How does a small helical protein grip a surface where oily side chains lie beside exposed backbone and charged groups? It has to cover the first without stranding the others away from water. That is the problem at this site on an ATP-grasp domain-containing protein from Helicobacter.

Target sequence: MQKQAQSLYITQYLVTGQEYTIDCLFDAQGQPLYIIPRKRIDVREGKSTKGEVCDVKSLESYIRAMATKTHFVGAINVQAFITAQNEPIFIEVNPRLGGGSALSFAASENWVEAMIEMFIYKRLITPKPVHYGLKMARSYIETYF

Starting minibinder, 63 residues: SKEELIEQLSNTKYQISFLYDVIKKIEKRGMTEKNKKKIAEIREVIKVFKERAKELEEKIKKS

Predicted complex (target, then binder):
Amino acid sequence: MQKQAQSLYITQYLVTGQEYTIDCLFDAQGQPLYIIPRKRIDVREGKSTKGEVCDVKSLESYIRAMATKTHFVGAINVQAFITAQNEPIFIEVNPRLGGGSALSFAASENWVEAMIEMFIYKRLITPKPVHYGLKMARSYIETYF
Amino acid sequence: SKEELIEQLSNTKYQISFLYDVIKKIEKRGMTEKNKKKIAEIREVIKVFKERAKELEEKIKKS
Repeated sequence: MQKQAQSLYITQYLVTGQEYTIDCLFDAQGQPLYIIPRKRIDVREGKSTKGEVCDVKSLESYIRAMATKTHFVGAINVQAFITAQNEPIFIEVNPRLGGGSALSFAASENWVEAMIEMFIYKRLITPKPVHYGLKMARSYIETYF
Repeated sequence: SKEELIEQLSNTKYQISFLYDVIKKIEKRGMTEKNKKKIAEIREVIKVFKERAKELEEKIKKS
């Protein structure tokens, strides 16, 4: 009974909440350099906007707290929801970046280059300002010659 | 905790996989001297993550 009711409750939050993917880059000491929440933007007209970079303080705070306990290095991807009551629910830490992570790179910098600088050349990286509000959509253009 | 170590190991292994995919994309653009140098640098990052994975595996065995 309790297990069934709790499962239904979690399903309700996932349906009604706003899903976020959080792309994170950690340095060699486990310090977060970038914490970039992004959300999906869906369009019904047969075109889709893949995502938008968002400034979500509660998600940032959670990632910073996680970093003090779990010493990740490099890039991670975190799935989370913000409920209609503005409460964060963290679903999982994905150990890989996905196709949508290109938006986070465009909003900040090339993270592969940053990793080379940090891990090979032992340079300190000063994070660049994140372009919050940046959107990504895919389209193609046919060119005729 | 052991669960945290397992999560860190999974993260480390996926960094390696991601970086190999980046190498493949660079190779498709052509093996210029610039691209060869970039691939070599990425392989060194992979080596760092492989060593970290080995360290994490050792810690998990002891936990």

Every structure and outcome here is a computed view of the interface, with nothing measured at the bench. The binder's first helix lies mainly against target loops, and its second mainly against a target helix. Each variant makes a swap in the running best binder, initially the starting design.

Binder Leu19, in the first helix, grazes target Met115. With Leu19Gly, does predicted binding go down?

No, it holds about steady, and leucine stays. Glycine has no lasting contact, while binder Phe49 picks up target Met115, perhaps compensating.

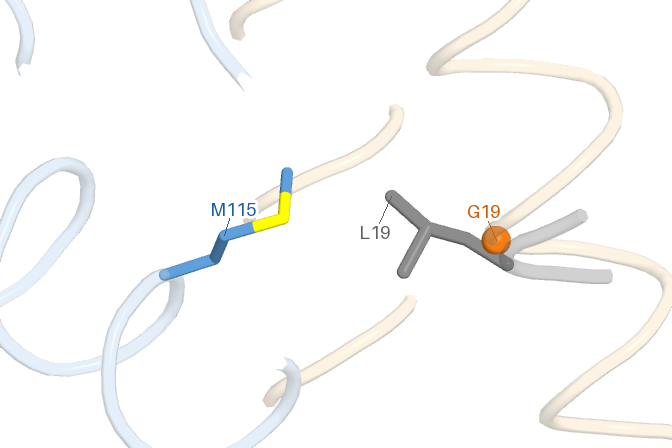
Leu19Gly beside target Met115, with the old side chain gray, the new orange and target residues blue. Here and below, any dashes link polar atoms that lie close in one sampled model; the description keeps to bonds found in a majority of the models.

Binder Phe49, in the second helix, rests against target Val73, Gly74 and Phe119. Is Phe49Trp predicted to bind tighter, looser or the same?

Much looser, so the swap is dropped. Tryptophan touches the same residues, so the contacts do not explain the loss. Its larger ring may fit awkwardly.

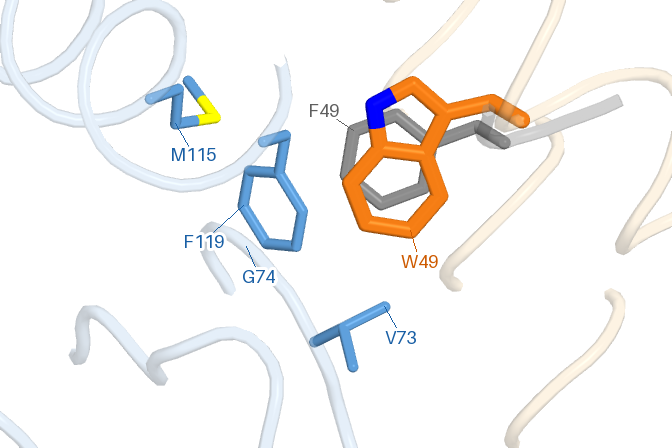
Phe49Trp with target Val73, Gly74, Met115 and Phe119.

In the second helix, binder Glu41 lies against target Ile116 and Tyr121 and hydrogen-bonds to the tyrosine. Is modelled binding impaired by Glu41Asn?

Yes, severely, and glutamate stays. Asparagine keeps only Ile116, and the salt bridge from binder Lys38 to target Glu113 also goes. The shorter side chain probably cannot reach the tyrosine.

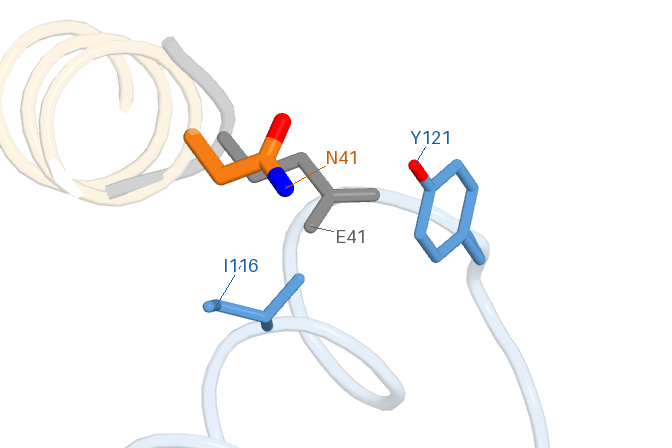
Glu41Asn with target Ile116 and Tyr121.

Binder Asn11, in the first helix, touches target Phe72 and Ile76 and hydrogen-bonds to the Ala75 backbone. Does Asn11Leu lower predicted binding?

No, it is about level, and the swap is not kept. Leucine forfeits the hydrogen bond but adds target Val93 and Pro95, plausibly an even trade of polar for nonpolar contact.

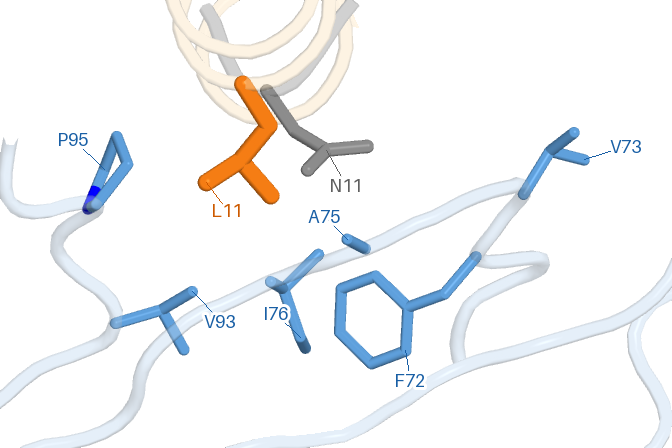
Asn11Leu with target Phe72, Ala75, Ile76, Val93 and Pro95.

Binder Gln8, in the first helix, leans on target Thr70. What is the predicted verdict on Gln8Met: tighter, looser or the same?

About the same, so glutamine remains. Methionine meets target His71 instead, apparently exchanging one modest contact for another.

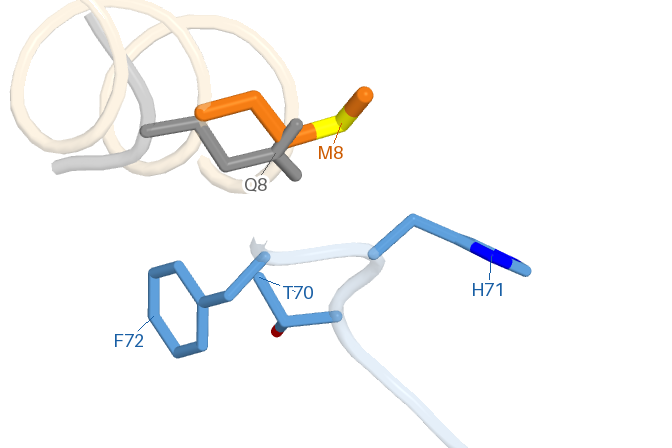
Gln8Met with target Thr70, His71 and Phe72.

Binder Ser10, in the first helix, only brushes target Pro95. Is computed binding impaired by Ser10Met?

Not at all; it is enhanced, and this variant becomes the running best. Methionine still only brushes the proline, but binder Gln8, Asn11 and Gln15 gain hydrogen bonds to the backbone of target Thr70, Val73 and Pro95, respectively. Methionine favors helices more than serine does and may help seat this one.

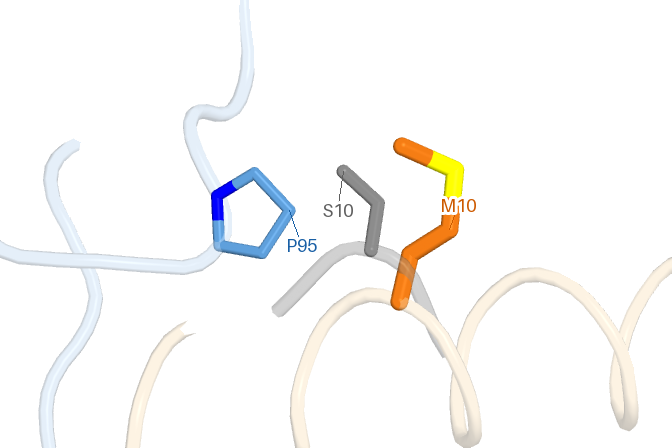
Ser10Met beside target Pro95.

Binder Phe49 now sits against target Val73, Met115 and Phe119. With Phe49Met, does predicted binding go down?

Yes, it drops, and phenylalanine stays. Methionine holds only Phe119, and the newly gained backbone hydrogen bonds disappear. A flexible chain seems to fill this space less well than the phenyl ring.

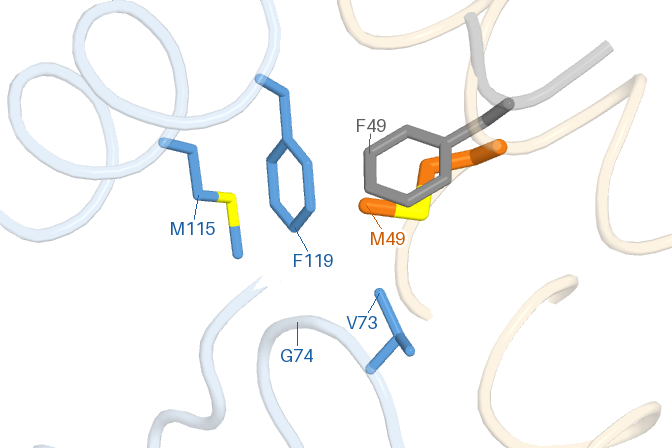
Phe49Met with target Val73, Gly74, Met115 and Phe119.

Binder Asn11 now touches target Phe72 and hydrogen-bonds to the Val73 backbone. Is Asn11Asp modelled as tighter, looser or the same?

Looser, so it is set aside. Aspartate touches target Ile76 instead, and nearby hydrogen bonds rearrange. Its side chain cannot donate to a backbone carbonyl, but leucine was tolerated earlier without doing so, which makes the charge the likelier problem.

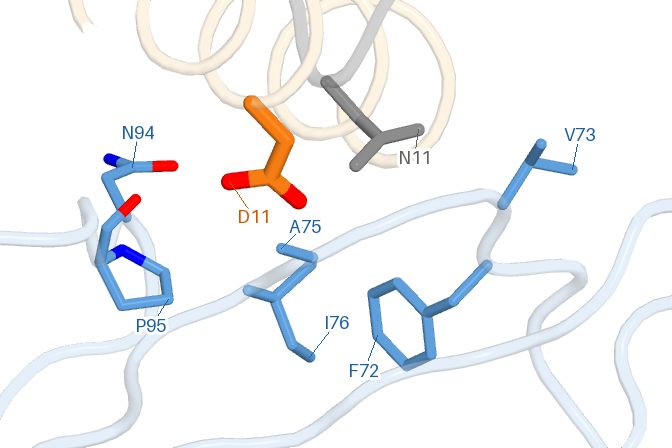
Asn11Asp with target Phe72, Val73 and Ile76.

Binder Gln15, in the first helix, lies over target Gly74 and Ala75 and hydrogen-bonds to the backbone of Ala75 and Pro95. Is predicted binding impaired by Gln15Arg?

Yes, greatly, and glutamine stays. No reliable bound arrangement emerges, so there are no new contacts to read. Arginine is probably too long, or too costly to strip of water, for a spot so close to the backbone.

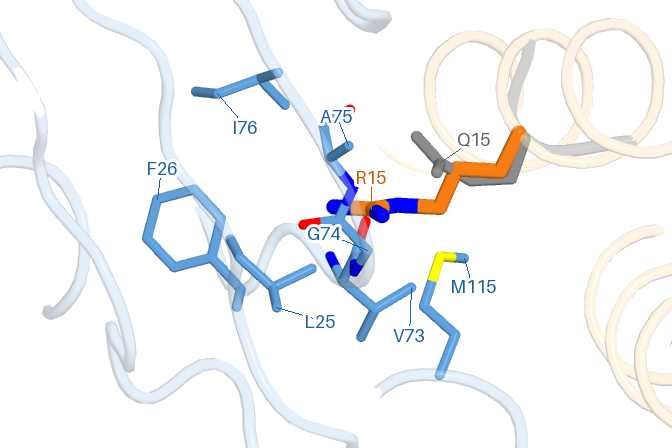
Gln15Arg laid onto the earlier design's pose, with target Val73, Gly74, Ala75 and Ile76.

Binder Lys38, in the second helix, forms a salt bridge with target Glu113. With Lys38Phe, does predicted binding go down?

No, it goes up, and the running best is now Ser10Met+Lys38Phe. The ring lies across target Val112, Glu113 and Ile116. Covering nonpolar surface is likely worth more here than a charge pair that competes with water.

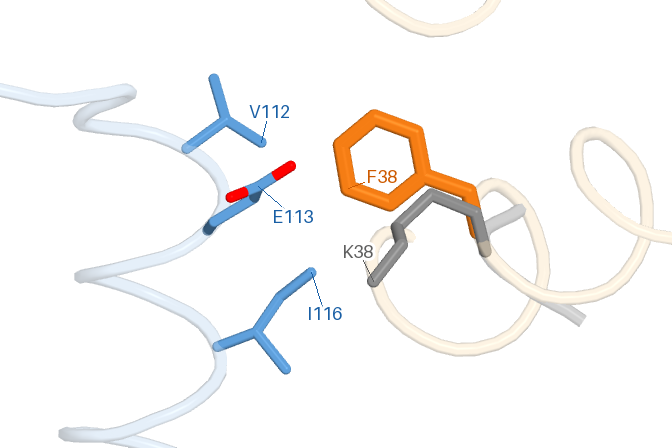
Lys38Phe with target Val112, Glu113 and Ile116.

Binder Glu7, early in the first helix, touches target Phe72. Is Glu7Ala expected to bind tighter, looser or the same?

About the same, and it is not adopted. Alanine still reaches the ring, and although some contact fades elsewhere, the carboxylate appears dispensable.

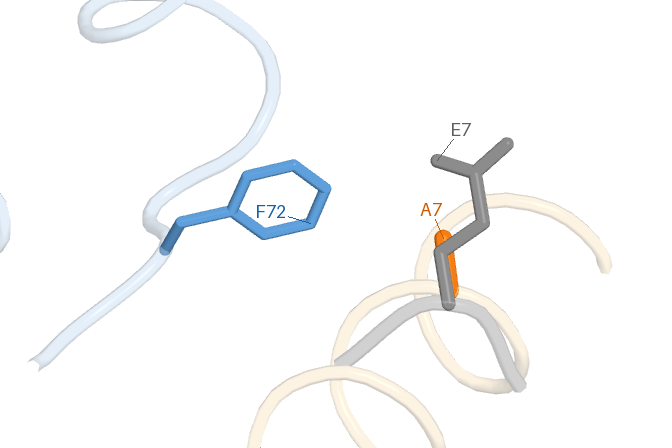
Glu7Ala beside target Phe72.

Binder Glu41 still meets target Ile116 and hydrogen-bonds to Tyr121. Is computed binding impaired by Glu41Ile?

Yes, severely, so glutamate stays. The binder can no longer be placed with confidence. Isoleucine's side chain cannot hydrogen-bond, and together with the asparagine result this suggests a need for both reach and a polar tip.

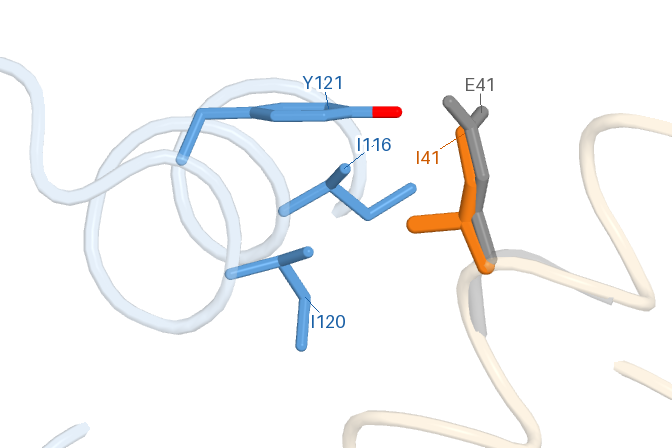
Glu41Ile laid onto the earlier design's pose, with target Ile116, Ile120 and Tyr121.

Back at binder Glu7, next to target Phe72, does reversing the charge with Glu7Lys lower predicted binding?

No, it holds roughly steady, and the running best is unchanged. Lysine only skims the ring, again suggesting that this contact contributes little.

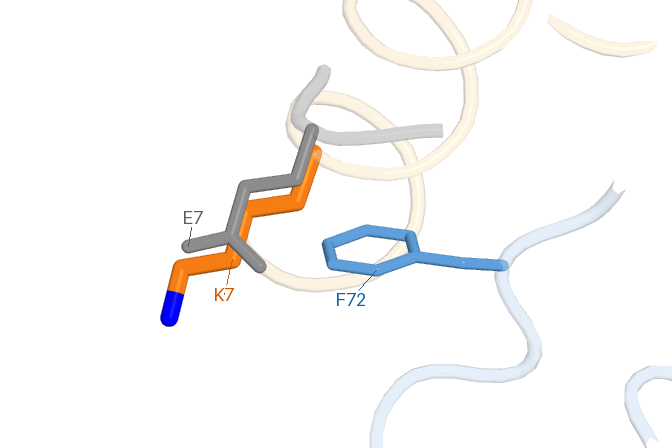
Glu7Lys beside target Phe72.

Binder Ile42, in the second helix, presses on target Val112. What is the predicted verdict on Ile42Glu: tighter, looser or the same?

Far looser, and isoleucine is retained. The modelled complex is too uncertain to inspect, but a carboxylate against valine would presumably lose water without gaining a partner.

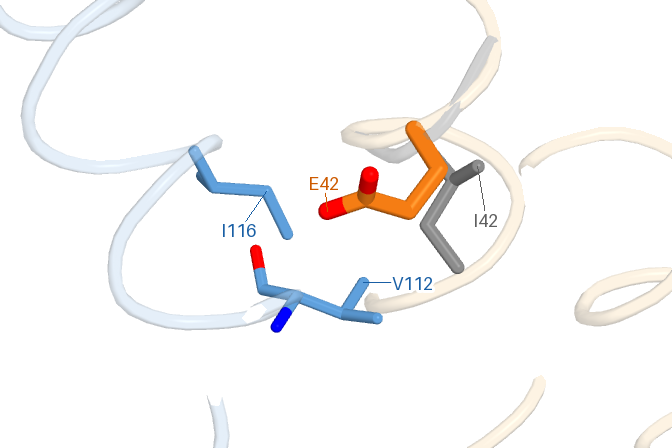
Ile42Glu laid onto the earlier design's pose, with target Val112 and Ile116.

Binder Asn11 still contacts target Phe72 and the Val73 backbone. Is modelled binding impaired by Asn11Trp?

Yes, it is impaired, and asparagine stays. Tryptophan touches target Phe72 and Val93 but gives up the hydrogen bond, and binder Glu7, Gln8 and Tyr14 lose contacts too. Since leucine was tolerated, bulk is the likely cause.

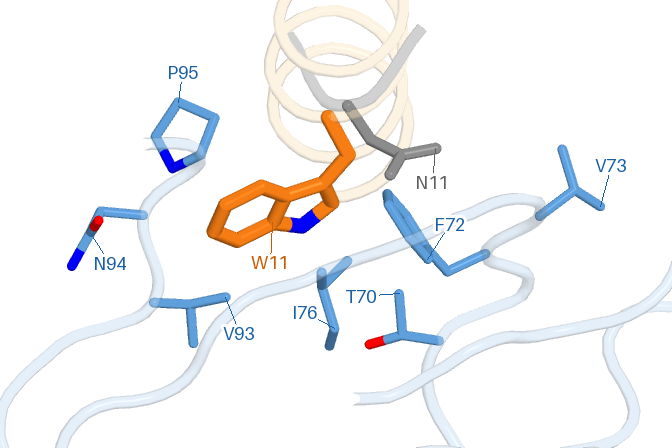
Asn11Trp with target Thr70, Phe72, Val73 and Val93.

With binder Phe49 against target Val73, Met115 and Phe119, does Phe49Val bring predicted binding down?

Yes, it drops steeply, and the swap is discarded. No trustworthy placement is found. Valine is short and a poor helix former, and the tryptophan and methionine results also point to a space shaped for phenylalanine.

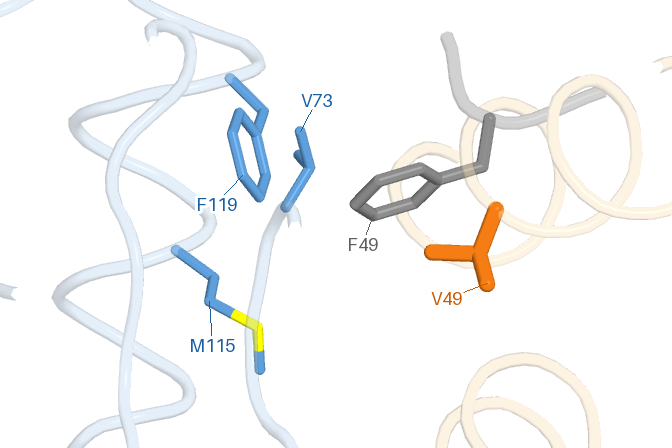
Phe49Val with target Val73, Met115 and Phe119.

Binder Ile16, in the first helix, has no persistent contact with the target. Is Ile16Val predicted to be tighter, looser or the same?

About the same, so isoleucine remains. Valine also stays clear of the target, and the contact shifts elsewhere seem to have little net effect.

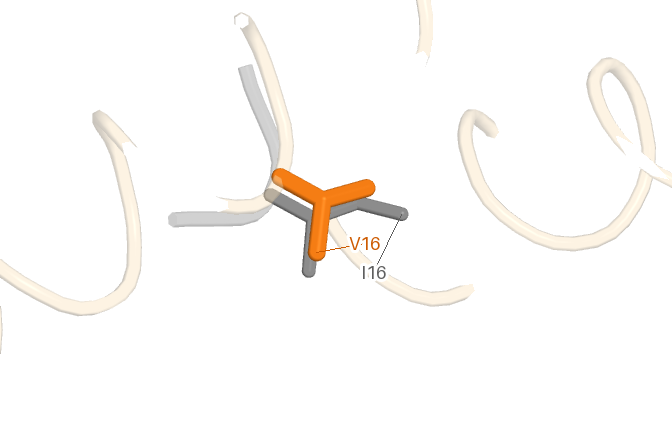
Ile16Val, with no target residue near enough to draw.

Binder Tyr14, in the first helix, rests on target Pro95 and Arg96. Is computed binding impaired by Tyr14Gly?

Not at all; it is enhanced, and the swap joins the running best. Glycine hardly reaches either residue, while binder Phe18 gains contact with target Arg96, and binder Glu7 and Arg52 lose contacts. Removing the ring may let the target's arginine settle against the helix, outweighing glycine's usual cost to helix stability.

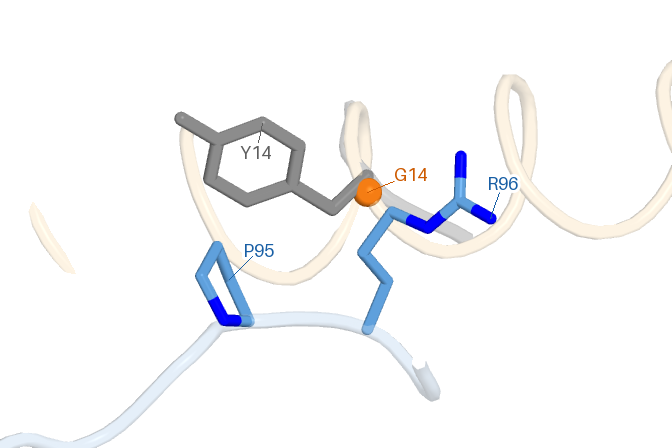
Tyr14Gly with target Pro95 and Arg96.

Binder Gly14 makes only glancing contact with target Pro95 and Arg96. With Gly14Asp, does predicted binding go down?

Yes, sharply, so glycine stays. Aspartate touches both but forms no salt bridge. Binder Ser17 loses its hydrogen bond to target Arg96, binder Asn11 its bond to target Val73, and binder Phe49 its contact with target Met115. Like tyrosine, aspartate may obstruct close seating, with an unpaired charge adding to the cost.

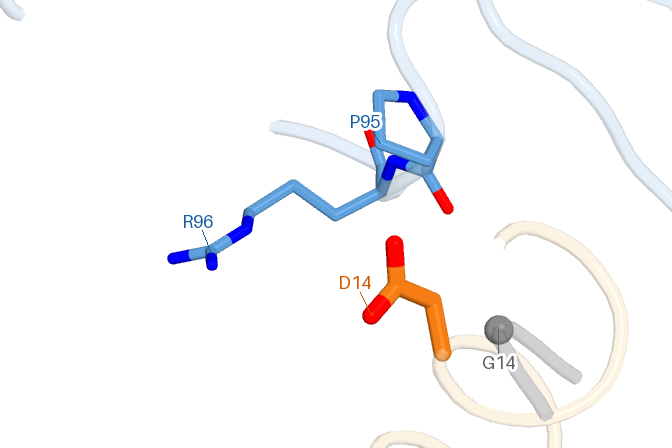
Gly14Asp with target Pro95 and Arg96.

The best design overall is Ser10Met+Tyr14Gly+Lys38Phe, predicted to bind far better than the start, with a confidently modelled interface.

Final sequence: SKEELIEQLMNTKGQISFLYDVIKKIEKRGMTEKNKKFIAEIREVIKVFKERAKELEEKIKKS

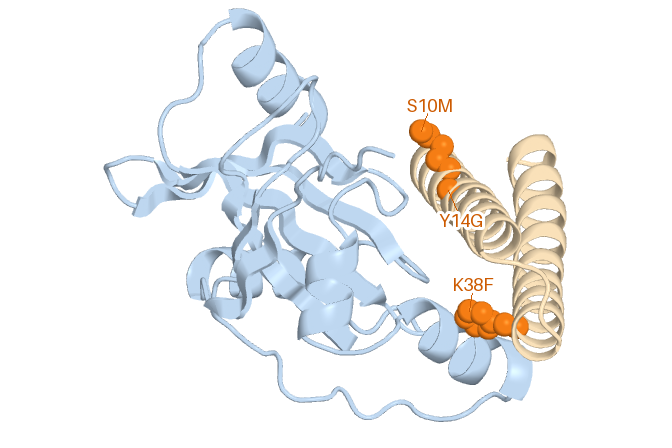
The final complex, target pale blue and binder pale orange, with side chains that differ from the start as orange spheres.

What, then, does this target want? On the binder's second helix, the predictions favor a nonpolar face: Phe38, Ile42 and Val45 over target Val112, Ile116 and Ile120, and binder Phe49 against target Met115 and Phe119. Beside them, binder Glu41 supplies a long polar side chain that reaches target Tyr121.

On the first helix, they favor neutral amides, with binder Gln15 and Asn11 bonding to the target's loop backbone, though leucine was tolerated at 11 in the starting design. Methionine at 10 and glycine at 14 appear to help indirectly. Binder Phe18, Leu19 and Val22 add nonpolar contact, and binder Ser17 and Asp21 engage target Arg96, but of these only Leu19 was varied, with little effect.

Binder positions 7, 8 and 16 look permissive for the swaps tried. The predictions argue against negative charge at 11, 14 or 42, large rings at 11 or 14, arginine at 15, a shorter or nonpolar residue at 41, and either enlarging or shrinking the phenylalanine at 49.